Target, a methyltransferase type 11 domain-containing protein: MQRREWLERYRNDVLEQTCTGLEIDKSQLQDFILRMTGFLEESNIIADFGCHAQDFWPLLREMKLRVVGVSCSKAIKQTQGIRVMNIGFSDFNFLGIFEGFVASGILQNLHPELWSKTLLRIARSVKTSGVGLLVTGIGNEKESKKRCETLKKSGLPVVIGEYIDDDGNYNFRPLKSWYDQWLKNAGFYVLREEMIRDTVYSLIKK

Starting design, a 74-residue minibinder: ISKEKMRELAEYYRERGLLEGLSVFNIDGDVILVPKKPEGSDLTESEFAAIVVETESEEQFQELLEYLGAKEEN

Here is the predicted structure of the unmutated complex.
Amino acid sequence: MQRREWLERYRNDVLEQTCTGLEIDKSQLQDFILRMTGFLEESNIIADFGCHAQDFWPLLREMKLRVVGVSCSKAIKQTQGIRVMNIGFSDFNFLGIFEGFVASGILQNLHPELWSKTLLRIARSVKTSGVGLLVTGIGNEKESKKRCETLKKSGLPVVIGEYIDDDGNYNFRPLKSWYDQWLKNAGFYVLREEMIRDTVYSLIKK
Amino acid sequence: ISKEKMRELAEYYRERGLLEGLSVFNIDGDVILVPKKPEGSDLTESEFAAIVVETESEEQFQELLEYLGAKEEN
């Protein structure tokens, strides 16, 4: 199988409702959301890309923040009290609209070739000095390299960090250094970061 | 937003084929306009970028929708 075929077979929209392959600690997510709000003011617009942090929308509303969901799933439009922009990533082209964002569980199903463009588009959507929360999976270097060699022996054109899980879902977990470089290249810097069982929580600033 | 700016924006979108795929979201008077790139077009990202325009009243918002030939998304 050629690399082009691999990319087409497992093409995912970053704004899909499905969030697979990532274990998210809700207590940790809440802590980081609260820390993020310390950089925000009443009436600021906060985007939830993928709408995977819906449990915390009431908290954000209590703080008088204007929350907007962004998703390609029409099912999410049923969430009352919060507007949901029903768009796919091909239409994701916002310029300096959001003071803050949450992008939780939207990157771990995305091919590495798309990470730079995706992060650049997210960064472009955020106002200068805006704050964001990224939650995604990071690959263990030894395990990722070993899995990559095994999959290549089976004829798959994978790179380090790619795999298909037991449910047949595509996953990608970058090495931490790749993740850090992609954030830096997008113009983000890290204010605070924690990792729990290979899930990273990064509070970032533009 | 003035009526002149509404007219200019509508003409800008019309010239680029962006009106038909336009999504409109009103967030307490801040209206986010999200164009859809026409299939096969060579528009750059800046040419179909989503923007925010401020409306001062429901009446002005409805006027903006009329200029754009659009309906509010929900």

The site was a stretch of target strands and loops with a nonpolar middle, including Ile45, Val68, Met85, Ile87, Phe94, Leu95 and Ile97. The target also offered Asn93 for hydrogen bonding, and positive charges at Arg66, Arg83, Arg121 and Arg124. The starting binder met this surface with strand residues such as Phe25, Ile27, Ile32 and Val52, and with a loop carrying Glu45, Phe48, Ala49 and Ala50. All structures and binding outcomes here were computed, and none was measured.

## Trial 1: position 48

The mutation was tryptophan in place of Phe48, in a binder loop. Of the starting design and this variant, the better predicted binder was the variant. Phenylalanine had rested against target Asn93. Tryptophan kept that contact, reached target Asp91 and added a backbone hydrogen bond to Asn93, suggesting a closer fit between the two loops. The variant became the running best.

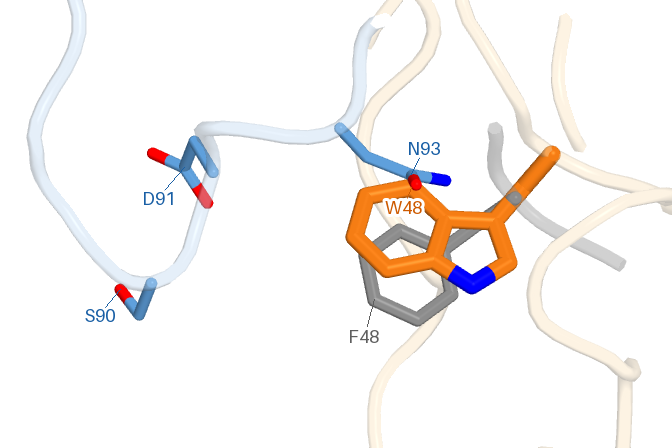
Tryptophan (orange) in place of binder Phe48 (gray), with target Ser90, Asp91 and Asn93 in blue. The close-ups each come from a single predicted structure, whose polar contacts are dashed; a bond that most other predictions lack is treated as absent in the text.

## Trial 2: positions 49 and 50

Glutamine in place of Ala49, with threonine in place of Ala50, was computed to give much weaker binding. In the binder loop, Ala49 had lain against target Leu95, while Ala50 touched target Phe94 and paired its backbone with that of target Asn93. The variant could not be placed reliably on the target, so there were no new contacts to read. Larger polar side chains may have suited this close, largely nonpolar spot poorly, but neither mutation was tested alone. Both were dropped.

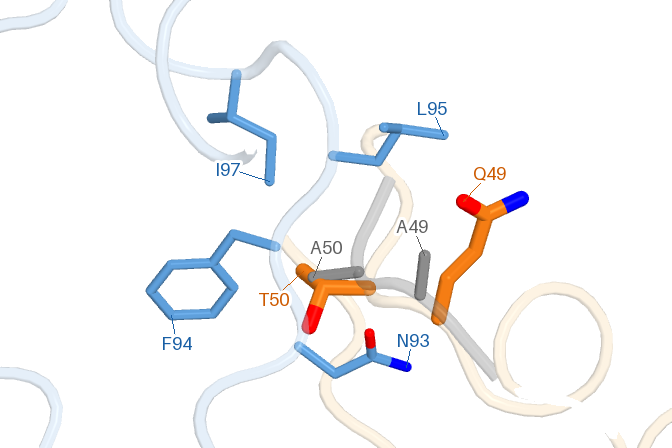
Glutamine in place of binder Ala49 and threonine in place of Ala50, with target Asn93, Phe94, Leu95 and Ile97.

## Trial 3: position 46

Leucine in place of Ser46 was flagged as making little difference to predicted affinity. The loop serine had only grazed target Leu95. Leucine settled against it, and binder Ile27 gained a contact with target Arg83. Although two leucines are a good chemical match, the added packing brought no evident benefit, and Ser46 stayed.

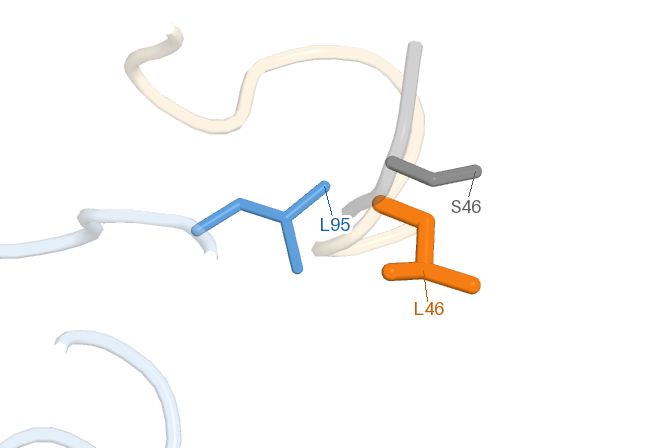
Leucine in place of binder Ser46, with target Leu95.

## Trial 4: position 45

Aspartate in place of Glu45 was logged next, with predicted affinity about maintained. From the binder loop, glutamate had formed salt bridges with target Arg121 and Arg124 and a backbone hydrogen bond to target Asn93. The shorter aspartate kept the links to Arg124 and Asn93 but lost Arg121. An acid that reached Arg124 appeared to be enough. The running best kept Glu45.

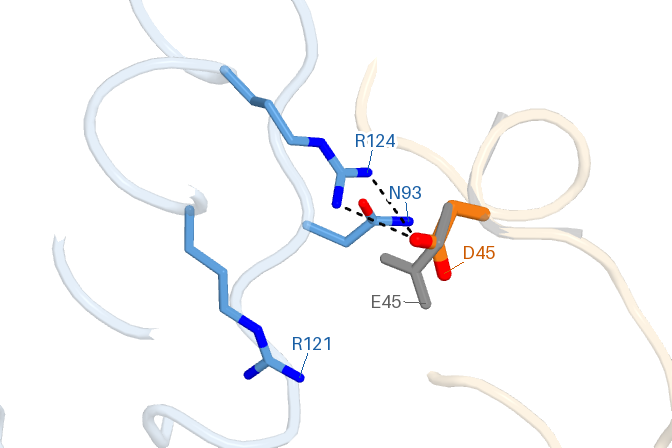
Aspartate in place of binder Glu45, with target Asn93, Arg121 and Arg124.

## Trial 5: positions 46 and 73

With glycine in place of Ser46 and aspartate in place of Glu73, modelled affinity came out roughly even with the running best. Glycine gave up the serine's faint contact with target Leu95. In the binder's tail, Asp73 made the same backbone hydrogen bond to target Arg83 as Glu73 had. Little had changed at the interface, and neither mutation was carried forward.

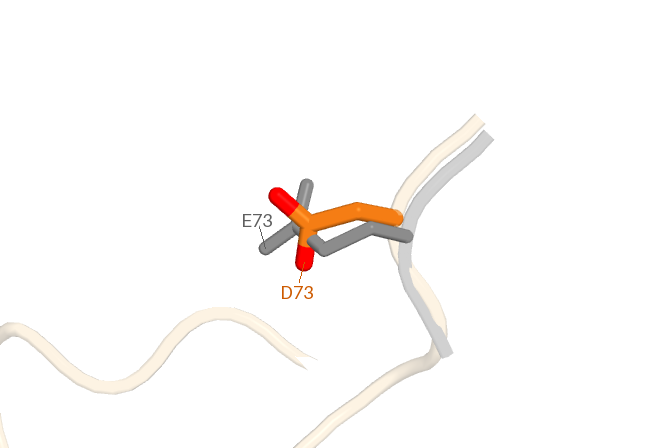
Aspartate in place of binder Glu73, with no target residue near enough to be drawn.

## Trial 6: position 28

According to the prediction, asparagine in place of Asp28 probably lowered affinity for the target. Both residues, in a binder loop between strands, only brushed target Arg66. Elsewhere, binder Ile27 lost its backbone hydrogen bond to Arg66, and binder Glu45 lost its salt bridge with target Arg121. The mutation removed a negative charge, but the contact at position 28 itself did not explain the decline. Asp28 was retained.

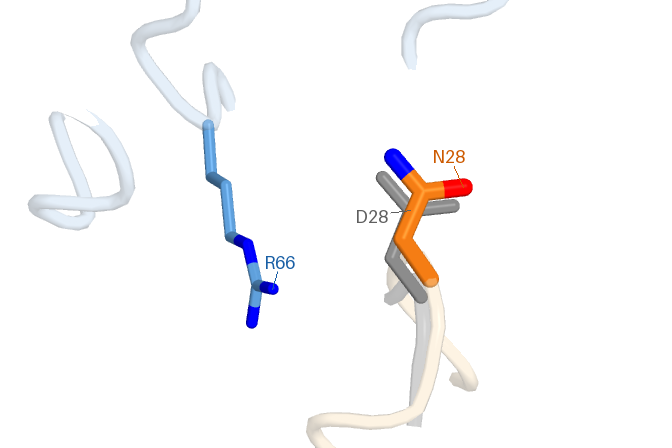
Asparagine in place of binder Asp28, with target Arg66.

## Trial 7: position 32

Between the running best and a variant with phenylalanine in place of Ile32, neither was clearly the better predicted binder. On the binder's second strand, isoleucine had touched target Met85 and Ile97, whereas the ring lay against target Val68 and Met85. Binder Phe25 gained target Ile87, and binder Ile27 traded its contacts with target Arg66 for one with Arg83. The bridge from binder Glu45 to target Arg121 also disappeared.

Gains may have offset losses. The links lost in trial 6 were lost here too without a net penalty, which made them an uncertain explanation for that result. Ile32 stayed.

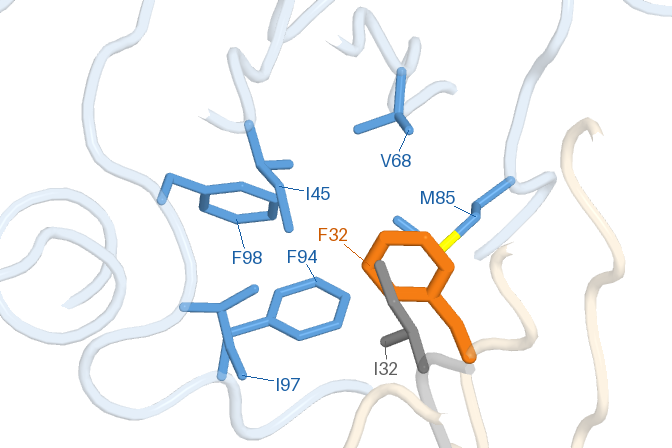
Phenylalanine in place of binder Ile32, with target Ile45, Val68, Met85, Phe94, Ile97 and Phe98.

## Trial 8: positions 28 and 50

Leucine in place of Asp28, with isoleucine in place of Ala50, gave weaker computed binding. Leu28 made a backbone hydrogen bond to target Arg66, which aspartate had hardly reached. Ile50 kept the alanine's contacts, added backbone pairing with target Leu95 and pressed against target Asn93 and Ile97. Binder Asp30 also came against target Ile45. These extra contacts did not account for the poorer result, and the cost could not be assigned to either mutation. Both were set aside.

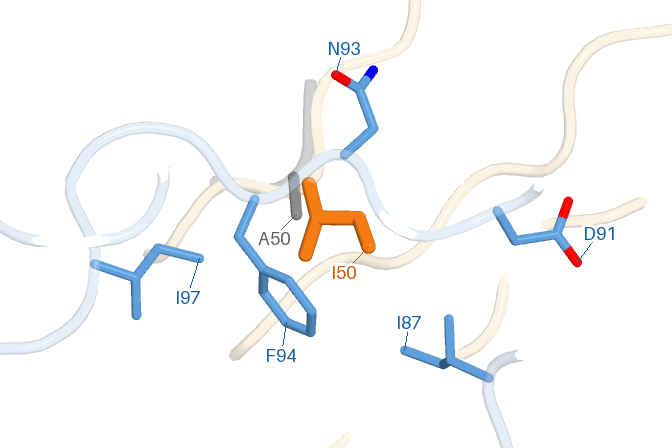
Isoleucine in place of binder Ala50, with target Ile87, Asp91, Asn93, Phe94 and Ile97.

## Trial 9: position 30

Alanine in place of Asp30 was flagged for a large predicted gain in affinity. The aspartate, on the binder's second strand, had formed a salt bridge with target Arg66. Alanine instead nestled against target Ile45 and Arg66. The backbone hydrogen bond to Arg66 passed from binder Ile27 to Asp28, which now also leaned on that arginine, and Ile27 picked up target Arg83.

A charged group gives up favorable contacts with water when it sits beside a nonpolar side chain, and a salt bridge does not always repay that cost. A methyl group plausibly suited Ile45 and the hydrocarbon stem of Arg66 better. The variant, carrying Ala30 and Trp48, became the running best.

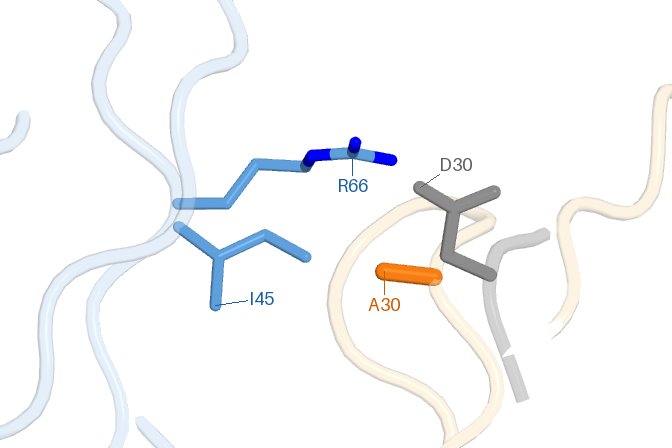
Alanine in place of binder Asp30, with target Ile45 and Arg66.

## Trial 10: position 26

Glutamate in place of Asn26 was logged with predicted affinity essentially unchanged. On the binder's first strand, a glancing contact with target Arg83 became a backbone hydrogen bond. Binder Ile27 shifted from target Val68 to Val67, and binder Ala30 lost touch with target Ile45. The new acid formed no salt bridge, and the rearrangement looked like an even exchange. Asn26 was kept.

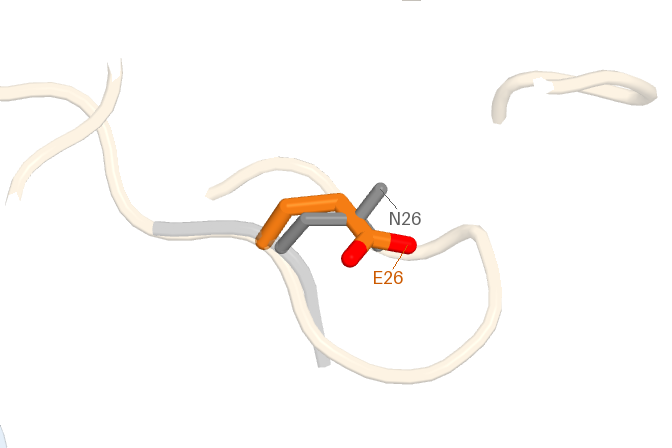
Glutamate in place of binder Asn26, with no target residue close enough to show.

## Trial 11: position 74

With aspartate in place of Asn74, expected affinity came out about level with the running best. The binder's last residue went from skimming target Arg83 to making a backbone hydrogen bond with it. Chain ends are often mobile, which may be why the bond counted for little. The mutation was not carried forward.

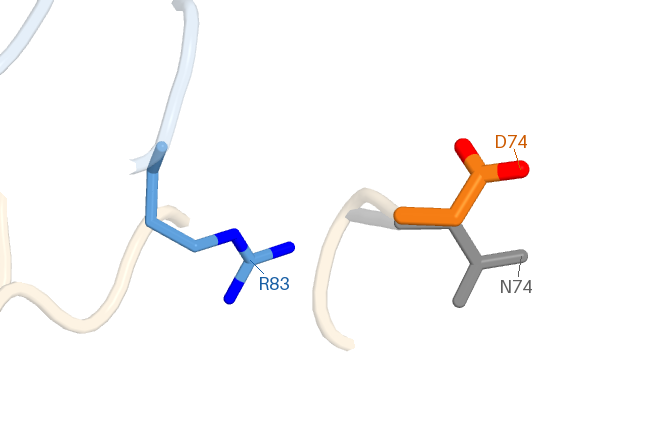
Aspartate in place of binder Asn74, with target Arg83.

## Trial 12: positions 30 and 71

As modelled, serine in place of Ala30 together with serine in place of Lys71 probably reduced affinity. Ser30 still touched target Ile45 and Arg66 and added a hydrogen bond to the arginine. Binder position 71 had no lasting target contact in either form. Binder Val52 gained target Ile45, but binder Ile32 lost target Ile97, and binder Lys36 and Trp48 both lost target Asp91.

A polar hydroxyl beside Ile45 may have been less welcome than a plain methyl, although an effect of losing Lys71 could not be excluded. The running best stood.

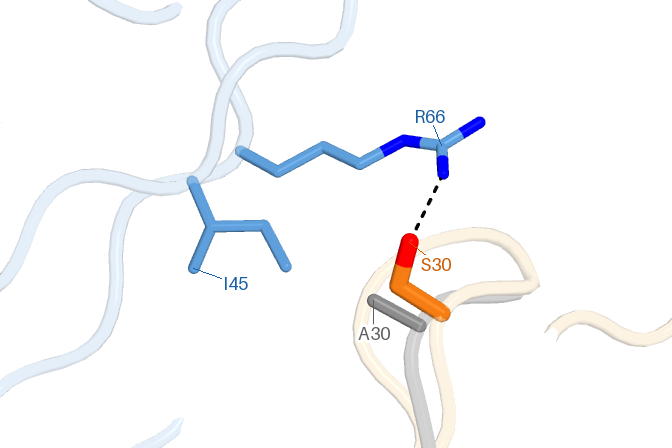
Serine in place of binder Ala30, with target Ile45 and Arg66.

## Trial 13: position 28

Glutamine in place of Asp28 was compared with the running best, and neither emerged as the stronger predicted binder. Like aspartate, glutamine lay against target Arg66 and made a backbone hydrogen bond to it. A negative charge here therefore seemed dispensable, at least with Ala30 present, so charge alone was a doubtful explanation for the earlier asparagine result. Asp28 remained.

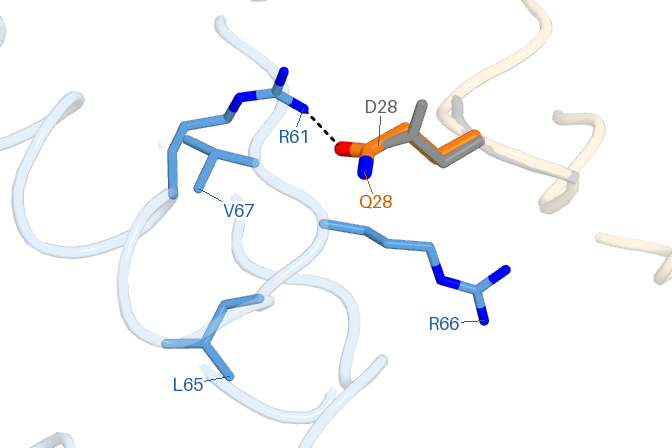
Glutamine in place of binder Asp28, with target Arg61, Leu65, Arg66 and Val67.

## Trial 14: positions 23 and 48

Arginine in place of Ser23, with tyrosine in place of Trp48, was computed to tighten binding. On the binder's first strand, serine had made no consistent target contact, while the longer arginine hydrogen-bonded to the backbone of target Asn86. Tryptophan had rested on target Asp91 and Asn93, but tyrosine only grazed Asn93, and binder Lys36 also parted from Asp91.

The new hydrogen bond may have outweighed the lost packing, but neither mutation was isolated, so the gain belonged to the pair. Both entered the running best.

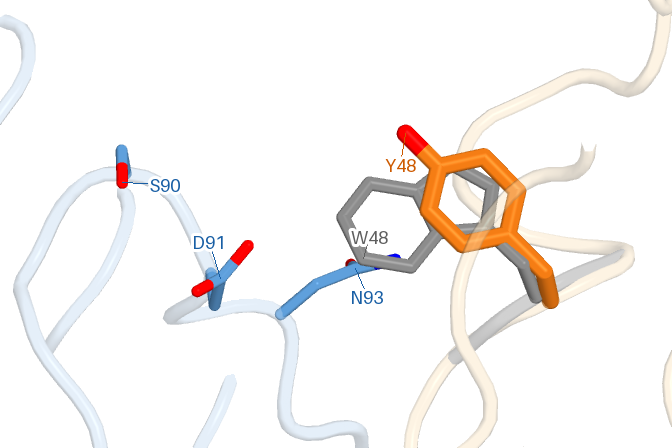
Tyrosine in place of binder Trp48, with target Ser90, Asp91 and Asn93.

## Trial 15: position 74

Glutamine in place of Asn74 was flagged as roughly neutral for predicted affinity. In this running best, the terminal asparagine had a backbone hydrogen bond to target Arg83. Glutamine made only faint contact with target Gln78 and Arg83. Losing the bond mattered as little as gaining it had in trial 11, and Asn74 was retained.

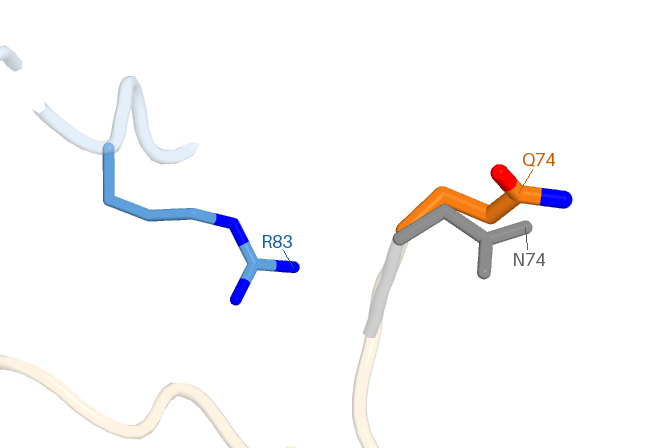
Glutamine in place of binder Asn74, with target Arg83.

## Trial 16: position 44

Serine in place of Thr44 was logged, and computed affinity held about steady. Neither residue at this binder loop position stayed in contact with the target, consistent with the loss of a methyl group having little effect. Thr44 stayed.

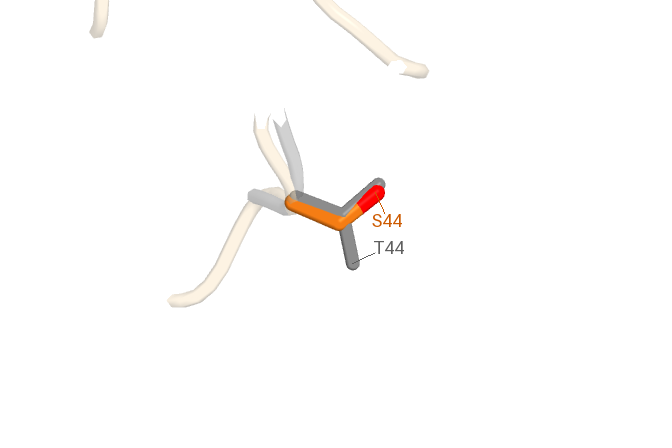
Serine in place of binder Thr44, with no target residue near enough to appear.

## The resulting design

The overall best was the trial 14 variant, with arginine in place of Ser23, alanine in place of Asp30 and tyrosine in place of Phe48. It was predicted to bind far better than the starting design, and its interface was modelled with confidence.

Final sequence: ISKEKMRELAEYYRERGLLEGLRVFNIDGAVILVPKKPEGSDLTESEYAAIVVETESEEQFQELLEYLGAKEEN

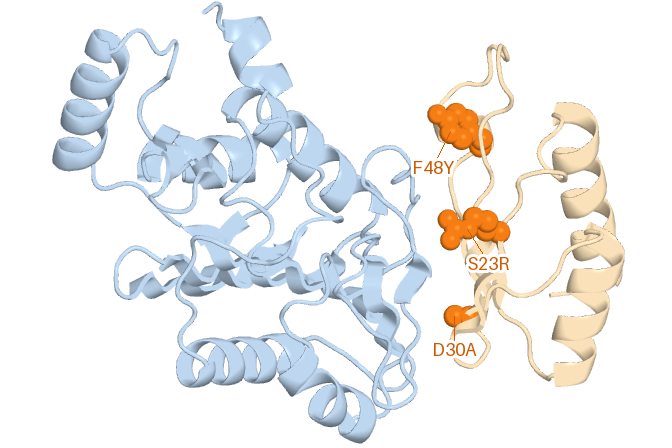
The whole final complex, with the target pale blue, the binder pale orange and the side chains that differ from the start as orange spheres.

## What the target wanted

The predictions favored nonpolar side chains on the binder's strands: Phe25 and Ile32 on target Met85, Ile27 on target Val68, Val34 on target Ile87, and Ile32 and Val52 on target Ile97. The clearest preference was for a small nonpolar residue at position 30, beside target Ile45. In the binder loop, the favored design kept alanines at 49 and 50 against target Leu95 and Phe94, with the backbone of Ala50 paired to target Asn93 and Leu95. Tryptophan beat phenylalanine at 48, and tyrosine there combined with Arg23 did better still.

Around this core, binder acids met target arginines: Glu45 with Arg121 and Arg124, Glu54 with Arg66, and Glu72 with Arg83. Aspartate served about equally at 45, as did glutamine at 28 and phenylalanine at 32. The mutations tried at 26, 44, 46, 73 and 74 mattered little.

The predictions disfavored aspartate at 30, despite its salt bridge, and asparagine at 28. They also disfavored the binder pairs Gln49 with Thr50, Leu28 with Ile50, and Ser30 with Ser71. Added contacts alone were a poor guide to predicted affinity, and the largest gain came from making a side chain smaller and less polar.